Mutating a nanobody against a DUF1311 domain-containing protein

A histidine sat near the middle of the site, on a helix it shared with leucines and a run of acidic side chains. That helix belonged to our target, a DUF1311 domain-containing protein from Maribacter algarum, and our binder was a nanobody. All structures and changes in binding were computational predictions, and none was checked by experiment.

The target sequence was: MLLVTSIGYAQVDCTGLNEADCEDAKKHEKLLVEDRENDLKEIRKELTKRRSASTWSKINKCNVDAEKLLLQISRLVRGSDGWIDQVDKLYLRYSNCLRKAQPKTTVPGGADEGEKGTAF

The starting nanobody, numbered sequentially rather than by an antibody scheme, was: QVQLVESGGGLVQAGGSLRLSCAASGFNVVYQYNHWYRQAPGKEREWVAAIAGANSRQHYADSVKGRFTISRDNAKNTVYLQMNSLKPEDTAVYYCNVREGPRYRDDERYWGQGTQVTVSA

This is the structural model for those sequences.
């Protein structure tokens, strides 16, 4: 059953929280989910890139392992703690695998607001 | 034991720059949500910026976009806030905050003691 809401970020239970802490909780929840959705989008994009035969032979195991984790993640409730943990696991394992397979020409990971700053 | 120590605040003239640091010990800042907040006297705490996730995604409040940059040095277990083009309205005590879980919970939040930033006209 897919619940589609345009307000869509998890409803934060603010019982017992003052207004500032409630707003902090809402901000945090939004960031958790949106960032992982963007991480998955970037990983799927990387998995579908066309590659030379030489590159493919170096990164094939990385891609196979990432596809296995994506399947496991697809069975988890989006936004759950388990989903968040497994998306983070996928990102770190895949990015490290790619970096090991293609040293010295890969843009370093860790930046910010767009595709310019991704580890891929 | 978890500790967060902010530093780098001070007095600057409008248009100036400061770099705040949040040094963490007792846990690893990598892959957690690290926030900067600020609070001026008599006002509610205001969220400023966050850096988070395995890929270090950055987020900013509209009031600071283009002027502030959040970053993280994993080797030093430290989060930074580079503040450029400072305005008197940026005057506040700045706090870093970190959460050790995927969800907001009071028992998983850690705060520093804060560092004062004062921007004179």
């Amino acid at each position: 059953m897919l619940l589609v809401t345009s307000i869509g970020y998890a409803q934060v239970d603010c019982t017992g929280l003052n207004e500032a802490d409630c707003e902090d909780a809402k901000k945090h929840e939004k960031l958790l989910v949106e960032d992982r959705e963007n991480d998955l989008k970037e990983i799927r994009k990387e998995l579908t890139k066309r590659r030379s035969a030489s590159t493919w032979s170096k990164i094939n195991k990385c891609n196979v392992d990432a596809e296995k984790l994506l399947l496991q993640i697809s069975r988890l409730v989006r936004g759950s703690d388990g989903w968040i943990d497994q998306v983070d696991k996928l990102y770190l394992r895949y990015s490290n695998c790619l970096r090991k397979a293609q040293p010295k020409t890969t843009v370093p990971g860790g930046a910010d607001e767009g595709e310019k700053g991704t580890a891929f | 034991q978890v500790q967060l120590v902010e530093s780098g605040g001070g007095l600057v003239q409008a248009g100036g720059s400061l770099r705040l640091s949040c040094a963490a010990s007792g846990f690893n800042v990598v892959y957690q949500y690290n926030h900067w907040y600020r609070q001026a006297p008599g006002k509610e705490r205001e969220w400023v910026a966050a850096i988070a996730g395995a890929n270090s995604r950055q987020h900013y409040a509209d009031s600071v976009k283009g002027r502030f940059t959040i970053s993280r040095d994993n080797a030093k277990n430290t989060v930074y806030l580079q503040m450029n083009s400072l305005k008197p309205e940026d005057t506040a005590v700045y706090y870093c905050n970190v959460r050790e879980g995927p969800r907001y919970r009071d028992d998983e939040r850690y705060w520093g003691q804060g560092t004062q930033v004062t921007v004179s006209a």

1. We began with S56Q in CDR2, where the binder's serine had no lasting contact with the target. Predicted affinity fell, and we kept the starting design. The mutant could not be placed reliably, and the contacts offered no explanation for the loss.

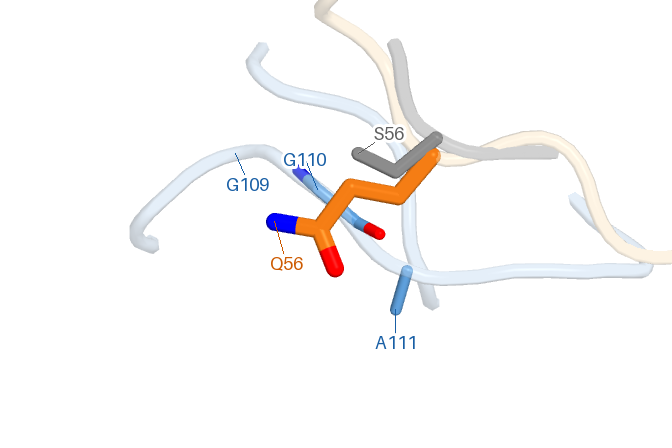
S56Q is overlaid on the earlier pose near target Gly109, Gly110 and Ala111, with the old side chain gray, the new one orange and target residues blue. These views use one predicted model apiece and draw its polar contacts as dashes; a bond that most other predictions lack is treated as absent in the text.

2. Also in CDR2, A52R replaced an alanine that only grazed the target's Asp35. Predicted affinity rose, making this the best design so far. The arginine lay against Asp35 and formed salt bridges with target Asp39 and Asp88. The pose shifted, and binder Ala54 left target Tyr91 and Leu92. Reaching the acids probably outweighed both that loss and the nearby positive charge of target Arg36.

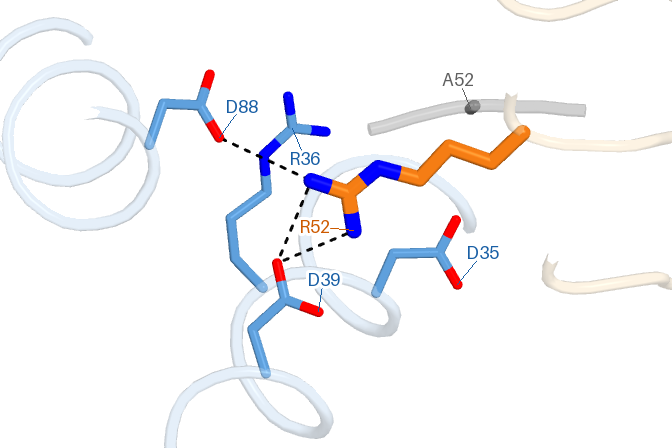
A52R is shown with target Asp35, Arg36, Asp39 and Asp88.

3. With Arg52 carried forward, R109G removed a CDR3 arginine that formed salt bridges with the target's Asp21 and Asp24. The result was a fall in predicted affinity, and Arg109 stayed. No dependable pose emerged, but glycine has no side chain to offer those acids, and it may also have loosened the loop.

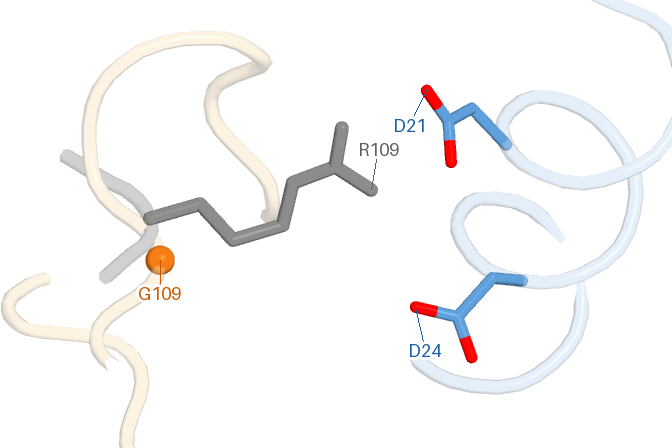
R109G is shown with target Asp21 and Asp24.

4. R103F changed another CDR3 arginine, which paired with the target's Glu29 and Asp81 and rested against its Leu32. Predicted affinity fell sharply, so the mutation was dropped. The mutant's placement was uncertain. A phenyl ring could suit a leucine, but presumably could not make up for the lost charge pairing.

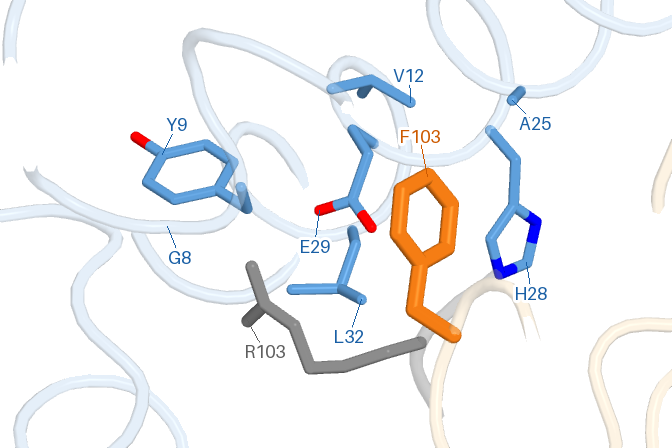
R103F is overlaid on the earlier pose, with target residues including Ala25, His28, Glu29 and Leu32.

5. Back in CDR2, R57Y replaced an arginine that made salt bridges to the target's Asp39 and Glu42. This mutant was set aside after a large fall in predicted affinity. Its pose was unresolved, though a neutral tyrosine would likely be a weaker partner for clustered carboxylates.

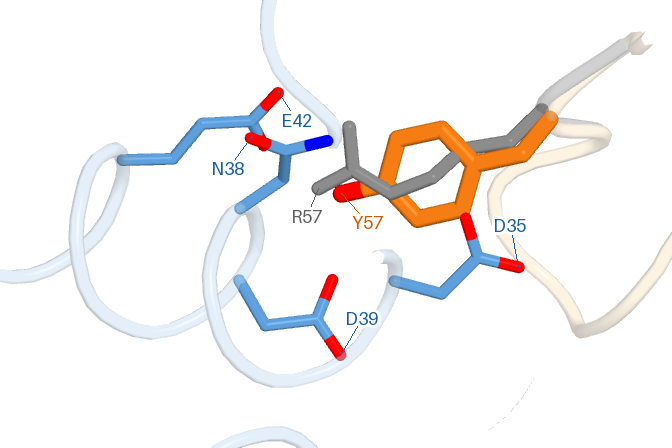
R57Y is overlaid on the earlier pose beside target Asp35, Asn38, Asp39 and Glu42.

6. H59F altered a CDR2 histidine that leaned on the target's Leu31 and hydrogen-bonded to its Asp35. Predicted affinity fell steeply, and we retained the histidine. There was no trustworthy pose to inspect. Phenylalanine preserves a ring but lacks the polar nitrogens, which suggested that the bond to Asp35 mattered.

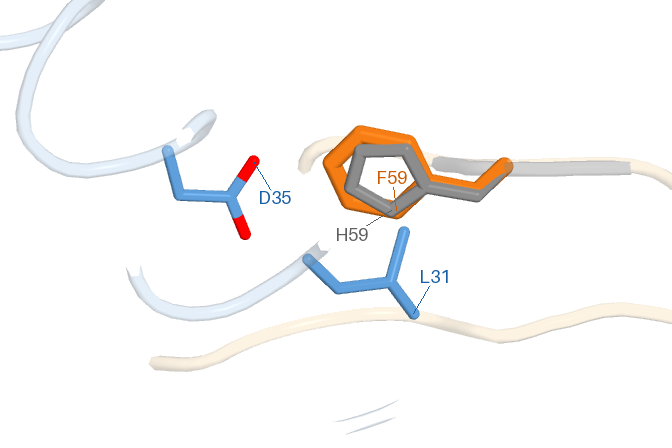
H59F is overlaid on the earlier pose beside target Leu31 and Asp35.

7. In N55L, the CDR2 asparagine being replaced had hydrogen-bonded to the target's Asp39 and touched its Tyr91. Predicted affinity ended far below that of the best design so far, which stood. The modelled arrangement was unreliable. Leucine is similar in size but cannot donate a side-chain hydrogen bond, so it may have left Asp39 facing a greasy surface.

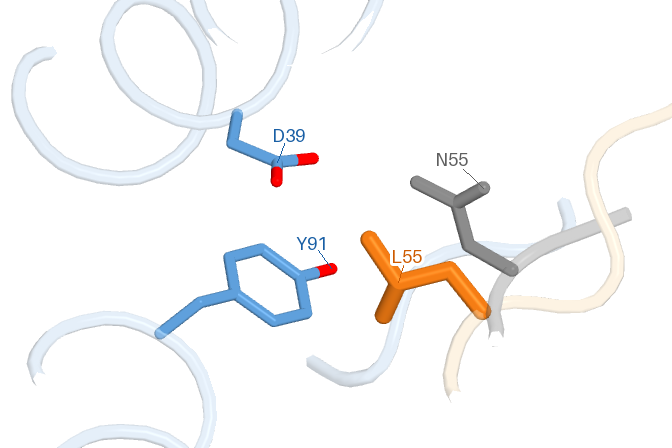
N55L is shown with target Asp39 and Tyr91.

8. R99S shortened a CDR3 arginine that formed a salt bridge with the target's Asp24 and both lay against and hydrogen-bonded to its His28. Predicted affinity fell, and serine was not adopted. It only brushed His28, while binder His35 lost its hydrogen bond to that residue and binder Trp47 left target Lys27. Lost bulk, lost charge or both could have been responsible.

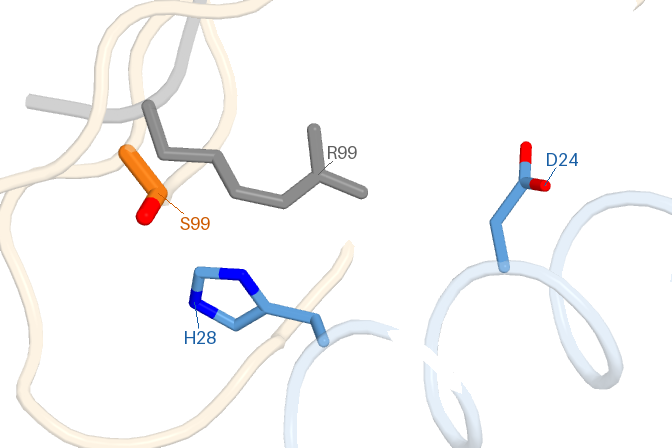
R99S is shown with target Asp24 and His28.

9. R99Y exchanged that same arginine, with its links to target Asp24 and His28, for an aromatic residue. Predicted affinity rose substantially, and A52R+R99Y became the best design so far. Tyr99 lay against His28 without the salt bridge or the hydrogen bond. Binder Arg45 now paired with Asp24, although binder Tyr37 lost its hydrogen bond there, and binder Asn55 gained hydrogen bonds to target Tyr91 and the Gly117 backbone. Taken with the serine result, this suggested that covering His28 mattered more than carrying a charge.

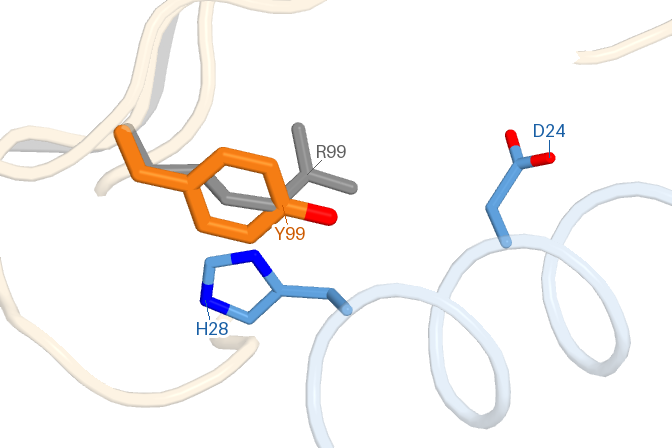
R99Y is shown with target Asp24 and His28.

10. On this new background, R103G removed the arginine that paired with target Glu29 and Asp81, touched Ile84 and hydrogen-bonded to the Gly79 backbone. A large fall in predicted affinity followed, and Arg103 remained. Glycine held no stable contact, the pose moved, and binder Gln32 and Asn55 lost hydrogen bonds. Together with the phenylalanine mutant, this pointed to a need for both reach and positive charge.

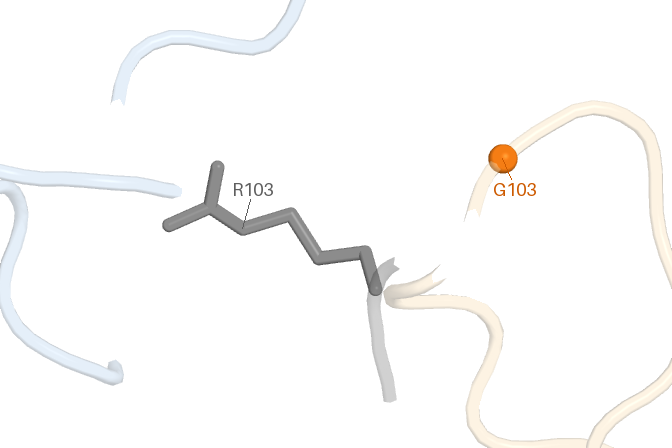
R103G is shown with the old binder overlaid on the new pose and no target residue near enough to draw.

11. R109F put a ring in place of the arginine that paired with target Asp21 and Asp24 and lay along the latter. Predicted affinity fell heavily, and we discarded the mutant. Phenylalanine found no steady partner, and binder Asn55 and Pro102 slipped off target Thr118 and Ile84, respectively. Bulk was apparently no substitute for charge here.

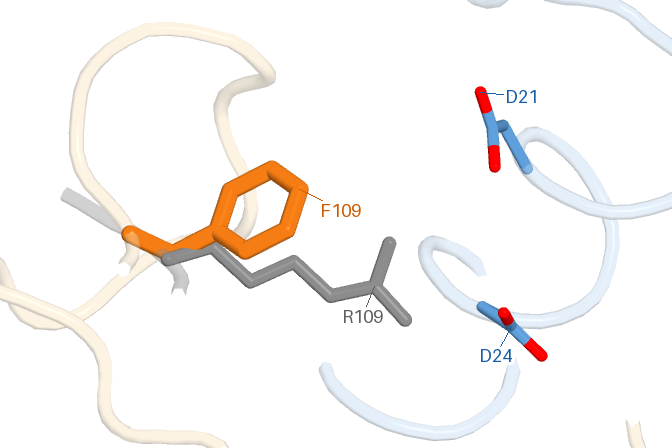
R109F is shown with target Asp21 and Asp24.

12. S56D introduced an acid where the binder's serine now just skimmed the target's Gly117. Predicted affinity was essentially unchanged, so the best design so far kept its serine. Asp56 formed a salt bridge with target Lys116, but binder Asn55 and Arg57 lost their hydrogen bonds to the Gly117 backbone, and Asn55 also left Thr118. The gain and the losses may have cancelled.

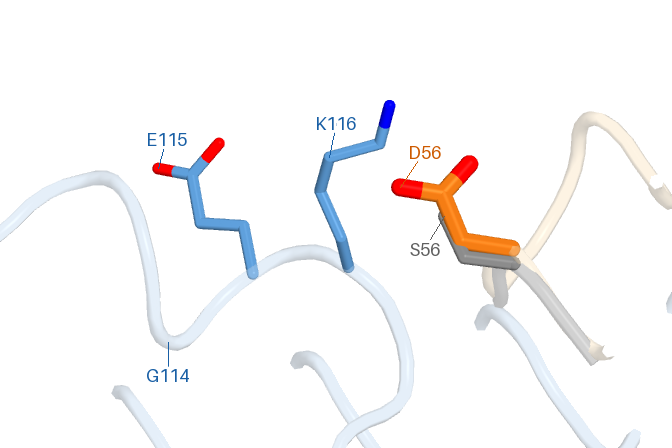
S56D is shown with target Gly114, Glu115 and Lys116.

13. R52D reversed the charge of the arginine that lay against target Asp35, bridged to Asp39 and Asp88, and sat close to Arg36. Down went predicted affinity, by a wide margin, and Arg52 was kept. The aspartate did pair with Arg36, but it also sat near Asp35 and Asp39, and binder Gln32 lost its hydrogen bond to Arg36. Repulsion and the lost salt bridges probably dominated, because this patch was acidic overall.

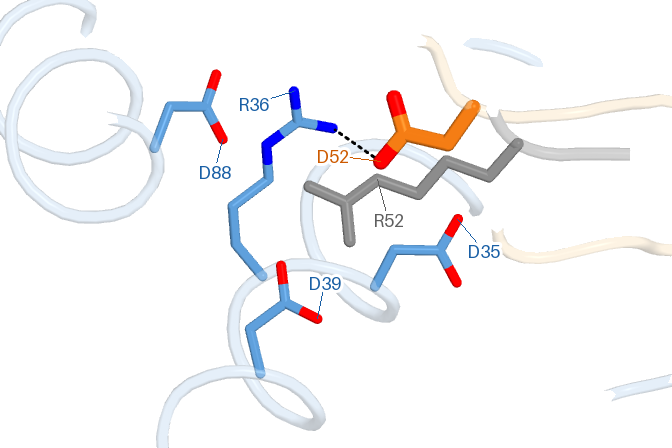
R52D is shown with target Asp35, Arg36, Asp39 and Asp88.

14. In CDR1, Y33I replaced a tyrosine that lay across the target's His28, Leu32 and Asp35 and hydrogen-bonded to Asp35 and Arg36. Predicted affinity fell markedly, leaving the tyrosine in place. Isoleucine still touched His28 and Leu32 but made neither hydrogen bond, and binder Asn55 and Arg57 lost their bonds to the target's Gly117 backbone. The position seemed to need a polar tip as well as a hydrophobic body.

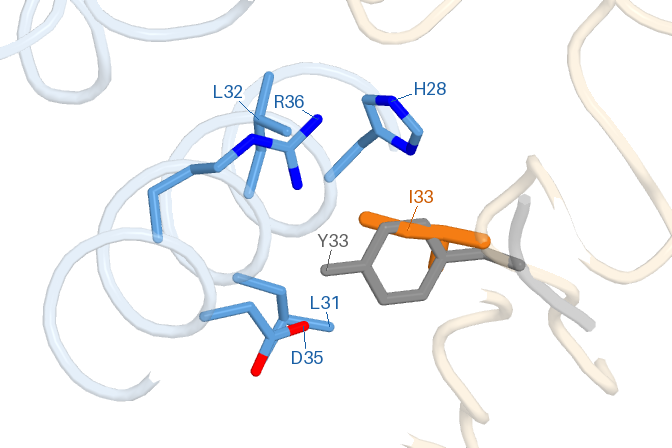
Y33I is shown with target His28, Leu31, Leu32, Asp35 and Arg36.

15. R109S tried a small polar residue in place of the arginine paired with target Asp21 and Asp24. The fall in predicted affinity was large, and the mutant was not carried forward. Serine made no persistent contact, while no other interface changes stood out. As with glycine and phenylalanine, the missing salt bridges were the likeliest cause.

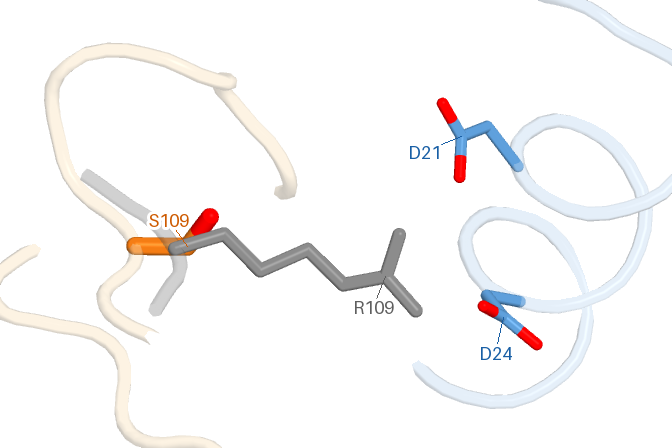
R109S is shown with target Asp21 and Asp24.

16. Y104K changed a CDR3 tyrosine that rested on the target's Leu17 and Ala25 and hydrogen-bonded through its own backbone to Glu29. Predicted affinity fell, and Tyr104 stayed. Despite the acids nearby, lysine settled on no partner, and binder Asn55 and Pro102 lost touch with target Thr118 and Ile84. This small nonpolar patch probably suited a ring better than a flexible, charged chain.

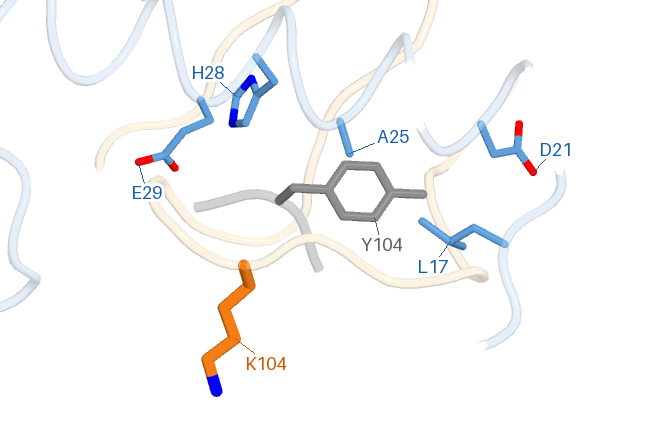
Y104K is shown with target Leu17, Asp21, Ala25, His28 and Glu29.

The best design overall was A52R+R99Y. Its predicted affinity was far above that of the starting nanobody, although its interface was modelled with only moderate confidence.

Its sequence was: QVQLVESGGGLVQAGGSLRLSCAASGFNVVYQYNHWYRQAPGKEREWVAAIRGANSRQHYADSVKGRFTISRDNAKNTVYLQMNSLKPEDTAVYYCNVYEGPRYRDDERYWGQGTQVTVSA

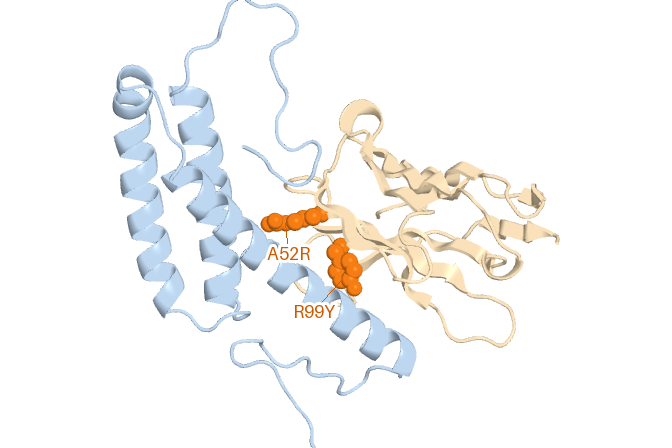
The final complex is shown with the target pale blue, the binder pale orange and the A52R+R99Y side chains as orange spheres.

So what did this target want? The predictions favored arginines placed at its acidic clusters: binder Arg52 at Asp39 and Asp88, Arg57 at Asp35, Asp39 and Glu42, Arg103 at Glu29 and Asp81, and Arg109 at Asp21 and Asp24. Between those clusters they favored tyrosines, with binder Tyr99 against the target's His28, Tyr33 spanning His28 to Arg36, and Tyr104 over Leu17 and Ala25. They also favored hydrogen-bonding side chains at binder positions 55 and 59, facing target Asp39 and Asp35.

The predictions argued against swapping those polar groups for purely hydrophobic ones, neutralizing the arginines at the acidic clusters, putting an acid at binder position 52 or shrinking position 99. Neither mutation at position 56 helped. Positive charge was favored where it could reach the target's carboxylates, but at binder positions 99 and 104 the predictions preferred a ring.